# Side Chain by Side Chain: A Minibinder for a Bacterial Cupin

The target was a bacterial cupin type-2 domain-containing protein.

Target sequence: MSAGASLPPALPPVRRVVTANDAGGRSFIREDGESPAVHTVAGRPGFRSANIWRTIDSPTPIDAEDTITEHEGVQPPPLGTVFRIIDFPPRPEDPEERRRQASASLNTLFADAHHEARHDKPGMHVTASIDYAIVLSGTITAIMDDGETDLHSGDVLIQRGTNHGWENRTRAMARVAFILIDGRPE

Starting binder sequence: MFEGMTIEEMAAEIQAYTTEGLKELLAALEARLKYLARIGGDWNEQLWIRDAIKETMYLLMERRARAAAQ

The two are predicted to dock like this:
Amino acid sequence: MSAGASLPPALPPVRRVVTANDAGGRSFIREDGESPAVHTVAGRPGFRSANIWRTIDSPTPIDAEDTITEHEGVQPPPLGTVFRIIDFPPRPEDPEERRRQASASLNTLFADAHHEARHDKPGMHVTASIDYAIVLSGTITAIMDDGETDLHSGDVLIQRGTNHGWENRTRAMARVAFILIDGRPE
Amino acid sequence: MFEGMTIEEMAAEIQAYTTEGLKELLAALEARLKYLARIGGDWNEQLWIRDAIKETMYLLMERRARAAAQ
């Protein structure tokens, strides 16, 4: 049994470029750098979530201030959206450690999601949203109550307020973009 | 606030609020949601607060639209 296998190297920080209009209505690049809203989970080494942008109205004022550092939780603002990019490390070899790590993220960054303790499928949760998931790098397994599928770089998934989990069953980092759009459950 | 009310009852109740009262209500609801999100609060309460925020925002938008049309 391979003990103490180290995580692969962290992926480079996501580059966030933000544009704006000046007082004369001319476009320019306002920011070019890392997101100011990067979060890690102490109990889940290698997991990293970068909140990129959010909207808080519908329709949203195009000149709304950047409020991404104020965002808490996984769900979008009501009537709004949230855009984040998550790095998923390879799952640990030990199934009990998998459950502990899933609980760590559910109890912190995902605390506002709906979840029940599931012994057989750790990390399953629901948000009141439509989510666009786009795999940017690596491979991630999308886990449903009934069935699962592997998604590779360039693949997309539409999450329709469904109970789901994510798991990286490879030995490389995976990076996935998520755009959550506020929804209304049945 | 609004303990025990359905969203329909809450929406009817806030029709009597002033525009300033609606803005204050919106701020309070947003603060409550932020708190619940942080602590992993009750899912059904989170859903209700989310709907209450939407109702308050809709009413504010309607009043702004009417004022602009005058």
């Amino acid at each position: 049994m391979s003990a103490g296998a180290s995580l692969p190297p962290a992926l480079p920080p996501v580059r966030r470029v933000v544009t704006a209009n000046d007082a004369g209505g001319r476009s320019f690049i306002r920011e070019d750098g890392e997101s100011p809203a990067v979060h890690t989970v102490a109990g889940r080494p290698g997991f990293r979530s970068a909140n990129i942008w959010r909207t808080i109205d519908s329709p949203t004022p195009i000149d709304a201030e950047d409020t991404i550092t104020e965002h808490e939780g996984v769900q979008p603002p009501p009537l709004g959206t949230v855009f984040r990019i998550i790095d998923f490390p390879p799952r640990p070899e030990d199934p009990e450690e998998r459950r502990r790590q899933a609980s760590a993220s559910l109890n912190t960054l995902f605390a506002d999601a709906h979840h029940e303790a599931r012994h057989d499928k750790p990390g399953m949760h629901v948000t009141a949203s439509i989510d666009y998931a786009i795999v940017l790098s690596g491979t991630i397994t999308a886990i449903m109550d009934d069935g699962e599928t592997d998604l590779h770089s360039g693949d997309v998934l539409i999450q329709r307020g469904t109970n789901h989990g994510w798991e990286n069953r490879t030995r490389a980092m995976a990076r996935v973009a998520f755009i959550l759009i506020d929804g209304r459950p049945e | 606030m609004f303990e025990g009310m359905t969203i329909e009852e809450m929406a009817a109740e806030i029709q009597a609020y002033t525009t300033e009262g609606l803005k204050e209500l919106l701020a309070a609801l947003e603060a409550r949601l932020k708190y619940l999100a942080r602590i992993g609060g009750d899912w059904n309460e989170q859903l209700w607060i989310r709907d209450a925020i939407k109702e308050t925002m809709y009413l504010l938008m309607e009043r702004r639209a009417r004022a602009a049309a005058q």

Every structure and every effect on binding described here came from computation, not from experiment.

## The surface around target Pro78 and Asp182

The first design combined L33W, W43V and R50M, and predicted binding fell sharply. In the starting binder, Leu33 rested on target Pro78, while Trp43 lay against target Gln75, Ala113, His114, Thr127 and Ala128. Binder Arg50 touched target Pro78, hydrogen-bonded to the backbone of target Pro76 and formed a salt bridge with target Asp182. The mutant could not be placed reliably, and no single mutation could be blamed.

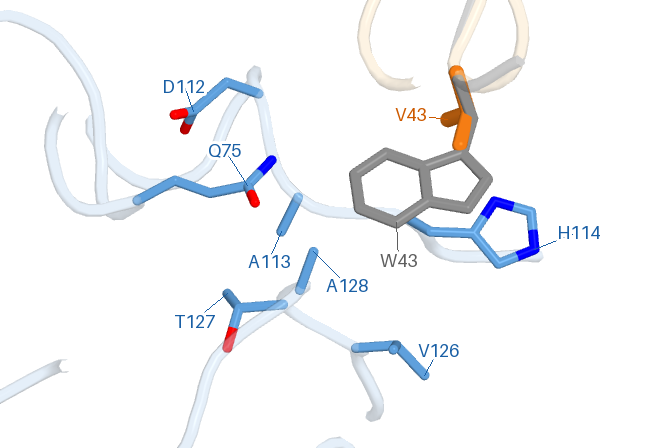
W43V laid onto the starting pose near target Gln75, Ala113 and His114, with the old side chain gray, the new one orange and target residues blue. In every panel, a dashed line is a polar contact in that particular model; the text follows the consensus of the predictions, so the two can differ.

Next came K54R, which was predicted to enhance binding and became the parent, the design on which further mutations were made. Like the lysine, binder Arg54 packed against target Leu79 and paired with target Asp182. It gave up contact with target Pro78 and a hydrogen bond to the backbone of target Gly183, and sat near the like-charged target Arg184. These contacts did not explain the gain.

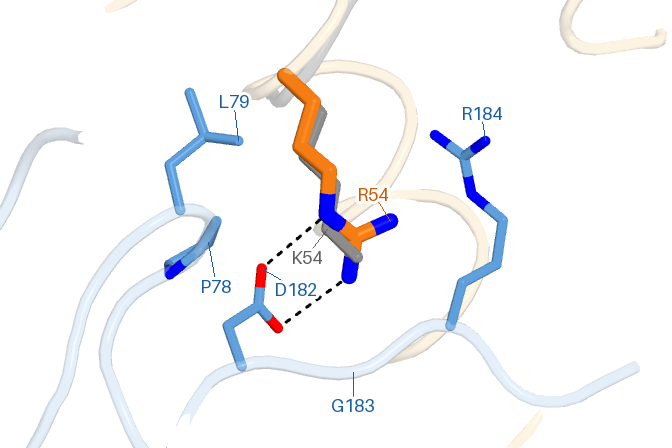
K54R beside target Leu79, Asp182 and Arg184.

For this binder, R54E severely hindered predicted binding, and no dependable pose emerged. The mutation put a negative charge where binder Arg54 had paired with target Asp182, probably turning attraction into repulsion.

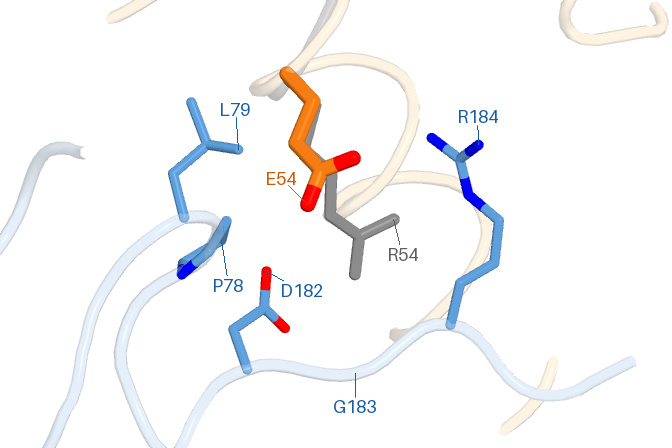
R54E laid onto the parent's pose near target Leu79, Asp182 and Arg184.

## The binder's second helix

With R38Y, modelled binding went down. Binder Arg38 had formed a salt bridge with target Glu72, whereas the uncharged tyrosine found no lasting partner. Binder Lys34 also lost its contact with target Glu72, and binder Trp43 with target Ala113, suggesting that the charge pair helped seat the surrounding interface.

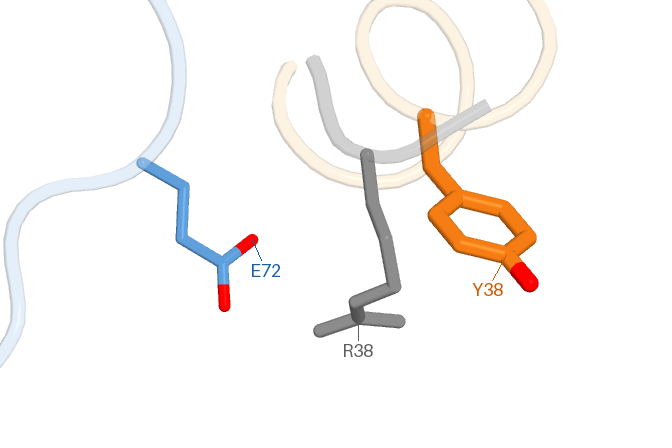
R38Y beside target Glu72.

The next design carried L33V, and the prediction was reduced binding. Binder Leu33 had reached target Pro78, but the shorter valine made no steady contact, and the bridge from binder Arg38 to target Glu72 disappeared too. Both side chains are hydrophobic, so reach may have been the difference.

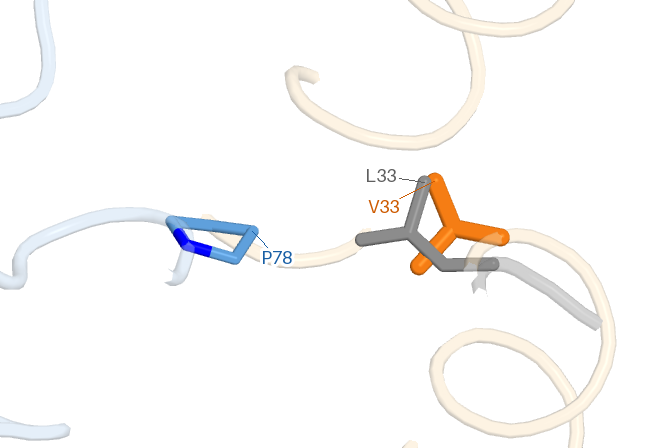
L33V beside target Pro78.

## Along the binder's third helix

Together, W43N, R50Y and M57H greatly hindered computed binding, leaving no trustworthy pose. They removed the binder's broad Trp43 ring, the Arg50 charge that faced target Asp182, and the Met57 side chain that lay against target Asp57 and Leu79. Any of these losses could have contributed.

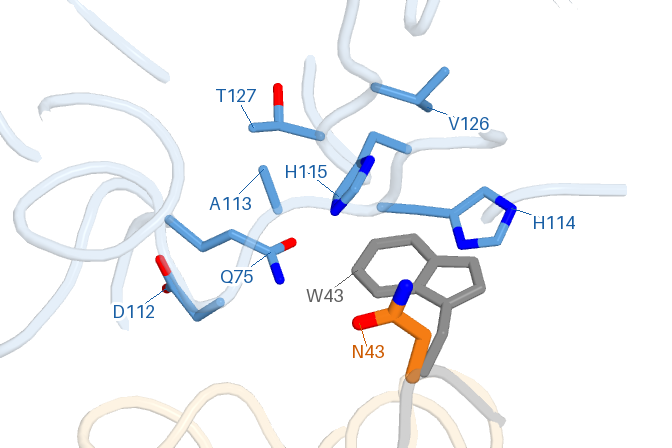
W43N laid onto the parent's pose near target Gln75, His114 and Thr127.

For R54Y, the predicted direction was steeply downward, and the binder's placement became uncertain. Tyrosine offers a large packing surface but cannot replace the salt bridge to target Asp182. Taken with the glutamate result, this suggested that binder position 54 needed a positive charge.

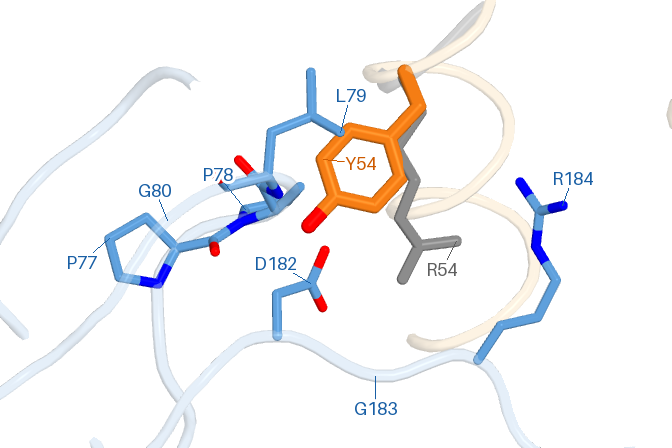
R54Y laid onto the parent's pose near target Pro78, Leu79 and Asp182.

M61R followed, and was predicted to strengthen binding. Binder Met61 had only grazed target Leu79. Arginine formed a salt bridge with target Asp57 and a hydrogen bond to the backbone of target Ser58, so its long, charged side chain apparently suited this polar loop. The design, carrying K54R and M61R, became the parent.

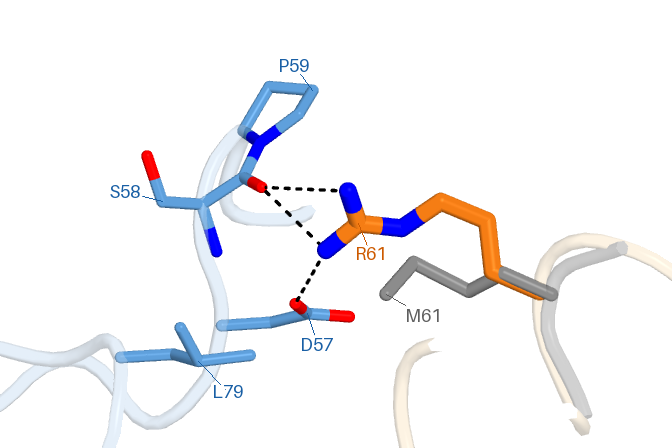
M61R among target Asp57, Ser58, Pro59 and Leu79.

## Target Asp112 and the proline-rich loop

The combination of E30Q, A37G and A65E helped predicted binding, and all three were carried forward. Binder Ala37 had leaned on target Glu72 and Asp112. Glycine instead made a backbone-to-backbone hydrogen bond with that aspartate, perhaps because losing the methyl group allowed a closer approach, while binder Gln46 ceased to pack against it. Binder positions 30 and 65 had no steady target contact before or after, but the glycine was never tested alone and could not be given the credit.

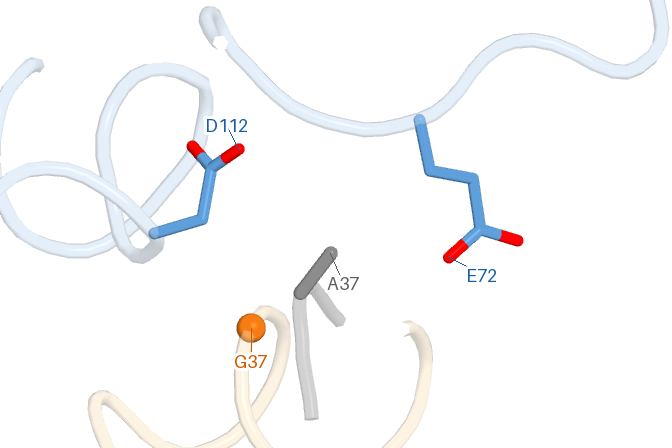
A37G beside target Glu72 and Asp112.

R50S moved computed binding downward. The small serine only brushed target Pro78, and it kept neither the hydrogen bond to the backbone of target Pro76 nor the salt bridge with target Asp182. A polar group without arginine's length and charge seemed insufficient.

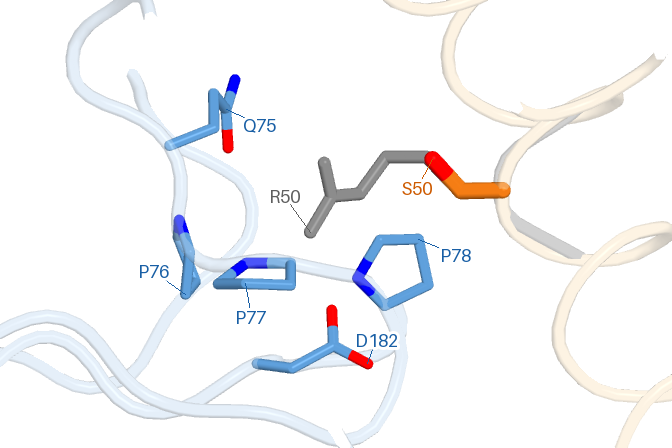
R50S near target Pro76, Pro78 and Asp182.

When Q46Y, R61A and R64Y were tried together, the prediction was much weaker binding, with no reliable pose. In the parent, binder Gln46 skimmed target Asp112 and binder Arg64 skimmed target Asp57. Binder Arg61 no longer bridged to target Asp57 but still bonded to the backbone of target Ser58. Losing that bond, accommodating bulky tyrosines, or both might have been responsible.

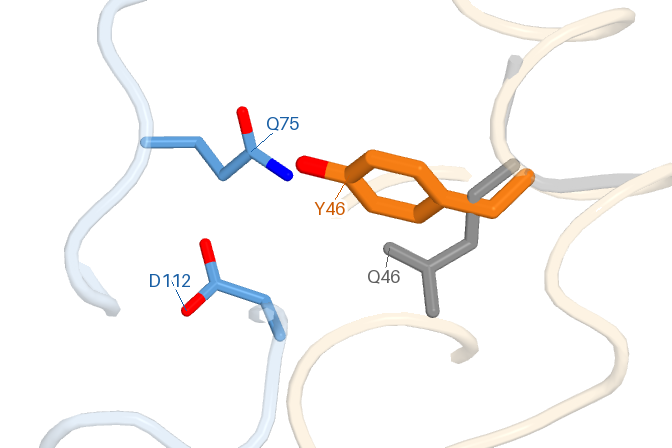
Q46Y laid onto the parent's pose near target Gln75 and Asp112.

In this binder, R38P, Q46A and R50Y badly hindered modelled binding, and no convincing complex formed. The design removed the arginines that paired with target Glu72 and Asp182, along with the glutamine that lightly touched target Asp112. Proline, which lacks a backbone amide hydrogen, may also have disturbed the binder's second helix.

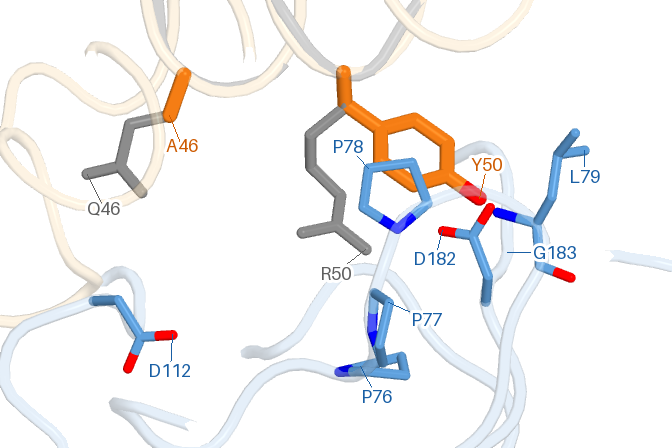
R50Y and Q46A laid onto the parent's pose near target Pro78, Asp112 and Asp182.

With R38M, R50M and R61E, predicted binding dropped steeply and the pose was unresolved. Methionine is long and comfortable in helices, but cannot form salt bridges with target Glu72 or Asp182. Binder Glu61 might also have been repelled by target Asp57, though these effects could not be separated.

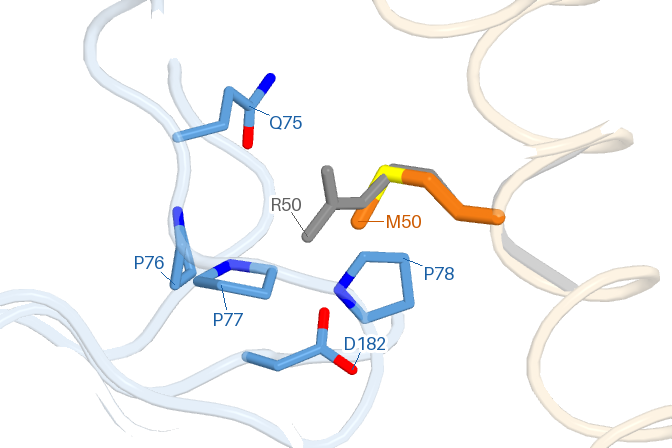
R50M laid onto the parent's pose near target Pro76, Pro78 and Asp182.

R50P was then tested alone, and the call was greatly reduced predicted binding, without a credible pose. Proline could not reproduce the arginine's bonds to target Pro76 and Asp182, and it probably distorted the binder's third helix as well.

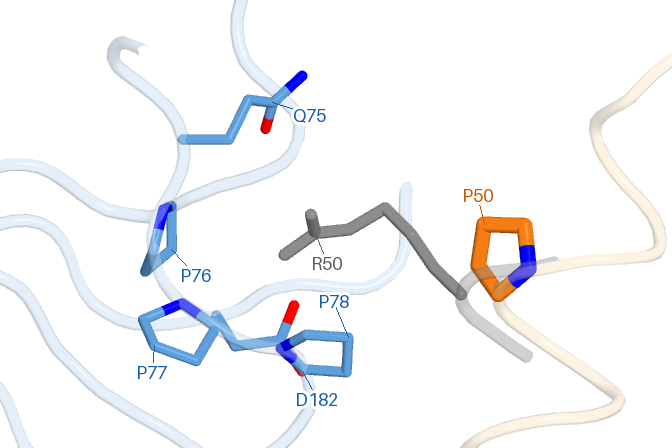
R50P laid onto the parent's pose near target Pro76, Pro78 and Asp182.

As a group, G37Q, L47A and R64K hindered computed binding. Binder Gln37 touched target Glu72 and Asp112 and hydrogen-bonded to the latter, replacing glycine's backbone-to-backbone bond, and binder Gln46 settled against that aspartate again. However, binder Ala47 lost the leucine's contact with target Pro185, binder Lys64 lost the faint touch on target Asp57, and binder Arg38 merely rested against target Glu72 without a salt bridge. The new contacts apparently did not make up for the old.

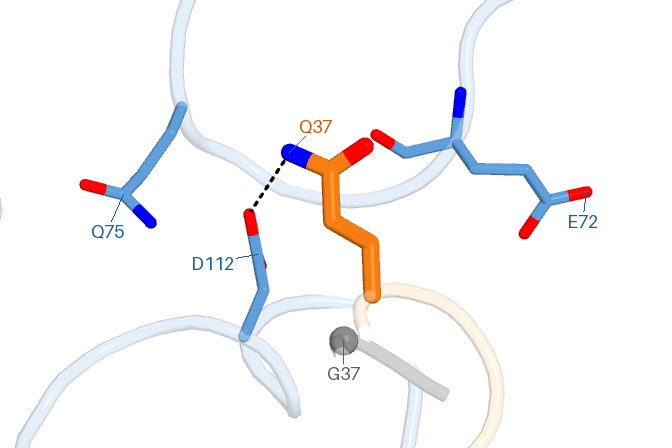
G37Q near target Glu72, Gln75 and Asp112.

R50L sent predicted binding sharply down. Leucine kept the contact with target Pro78 but none of the arginine's polar bonds. Binder Leu33 came away from that proline, while binder Arg64 gained a salt bridge with target Asp57. Hydrophobic packing alone seemed inadequate at binder position 50, although the contacts did not clearly show why leucine cost more than serine.

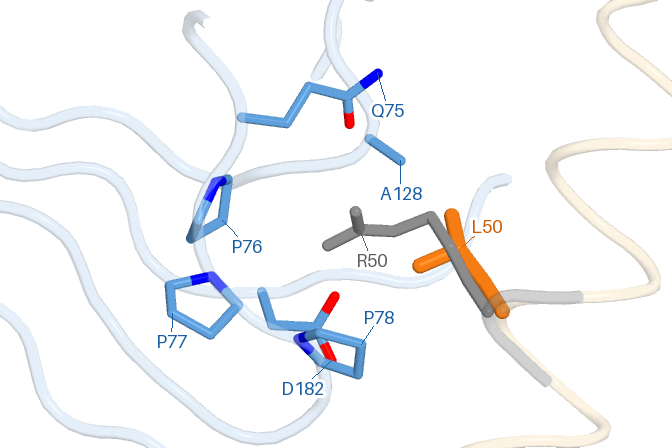
R50L near target Pro76, Pro78 and Asp182.

## From target Pro78 across to Asp57

Another design joined R50E, I53M and R61A, and it was predicted to bind far more weakly, with no settled pose. Binder Glu50 would have faced the like charge of target Asp182. The other mutations replaced binder Ile53, which had packed against target Pro78, and removed the arginine bonded to target Ser58, so repulsion was only one possible cause.

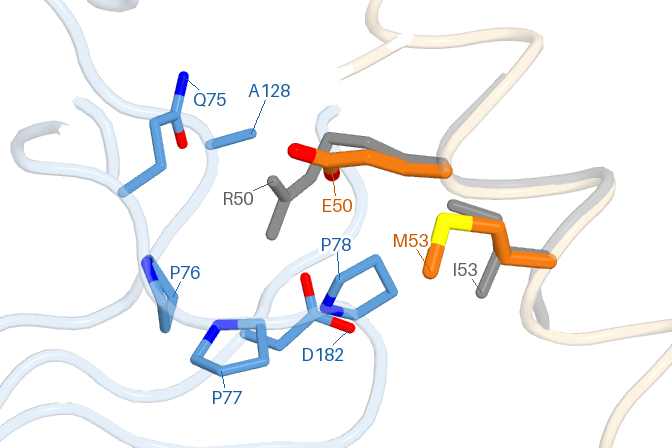
R50E and I53M laid onto the parent's pose near target Pro76, Pro78 and Asp182.

For this binder, K34H, M57K and R61F hindered predicted binding. Binder His34 kept the contact with target Glu72 and added a hydrogen bond to it. Binder Lys57 stayed against target Leu79 and traded packing on target Asp57 for hydrogen bonds to the backbones of target Ile56 and Pro78. Binder Phe61 lay against target Pro59 instead of bonding to target Ser58, and binder Trp43 lost touch with target Thr127. The losses may have outweighed the added bonds.

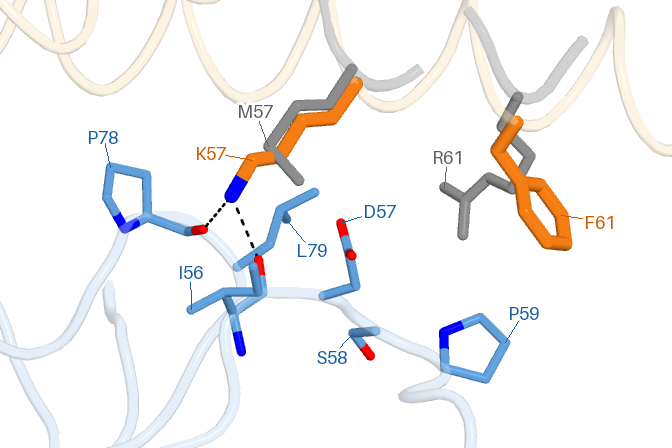
M57K and R61F among target Ile56, Asp57, Ser58, Pro59, Pro78 and Leu79.

## The whole interface

The best design carried E30Q, A37G, K54R, M61R and A65E. Its interface was confidently modelled, and its predicted binding was far better than that of the starting binder.

Final binder sequence: MFEGMTIEEMAAEIQAYTTEGLKELLAALQARLKYLGRIGGDWNEQLWIRDAIRETMYLLRERRERAAAQ

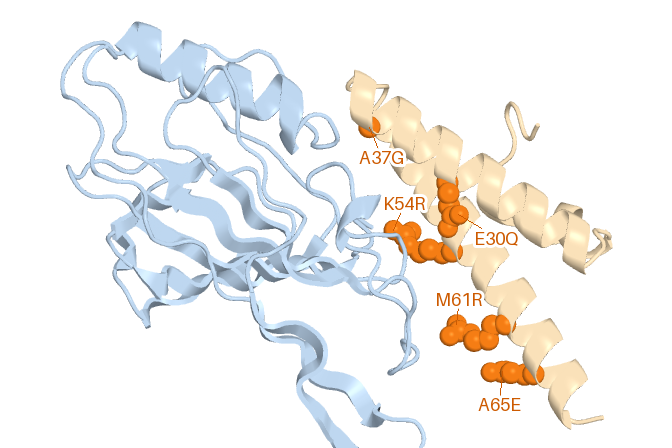
The final complex, with the target pale blue, the binder pale orange and side chains that differ from the start shown as orange spheres.

The predictions favored long, positively charged side chains facing the target's acids and exposed backbone. Binder Arg50 and Arg54 shared target Asp182, and in the best design also bonded to the backbones of target Pro76 and Gly183, respectively. Binder Arg38 paired with target Glu72, and binder Arg61 reached the backbone of target Ser58. With the charges reversed, binder Asp51 paired with target Arg184.

The favored design surrounded these bonds with hydrophobic packing: binder Leu33 and Ile53 on target Pro78, binder Met57 and Tyr58 on target Leu79, binder Leu47 on target Pro185, and binder Trp43 on the patch around target His114. Of these, only Leu33 was tested alone. Binder Gly37 beside target Asp112 was favored as part of a combination.

The predictions argued against replacing binder Arg50, removing the positive charge at binder positions 38 or 54, and shortening binder Leu33. They also counselled against putting proline in the contacting helices, or a negative charge opposite target Asp182.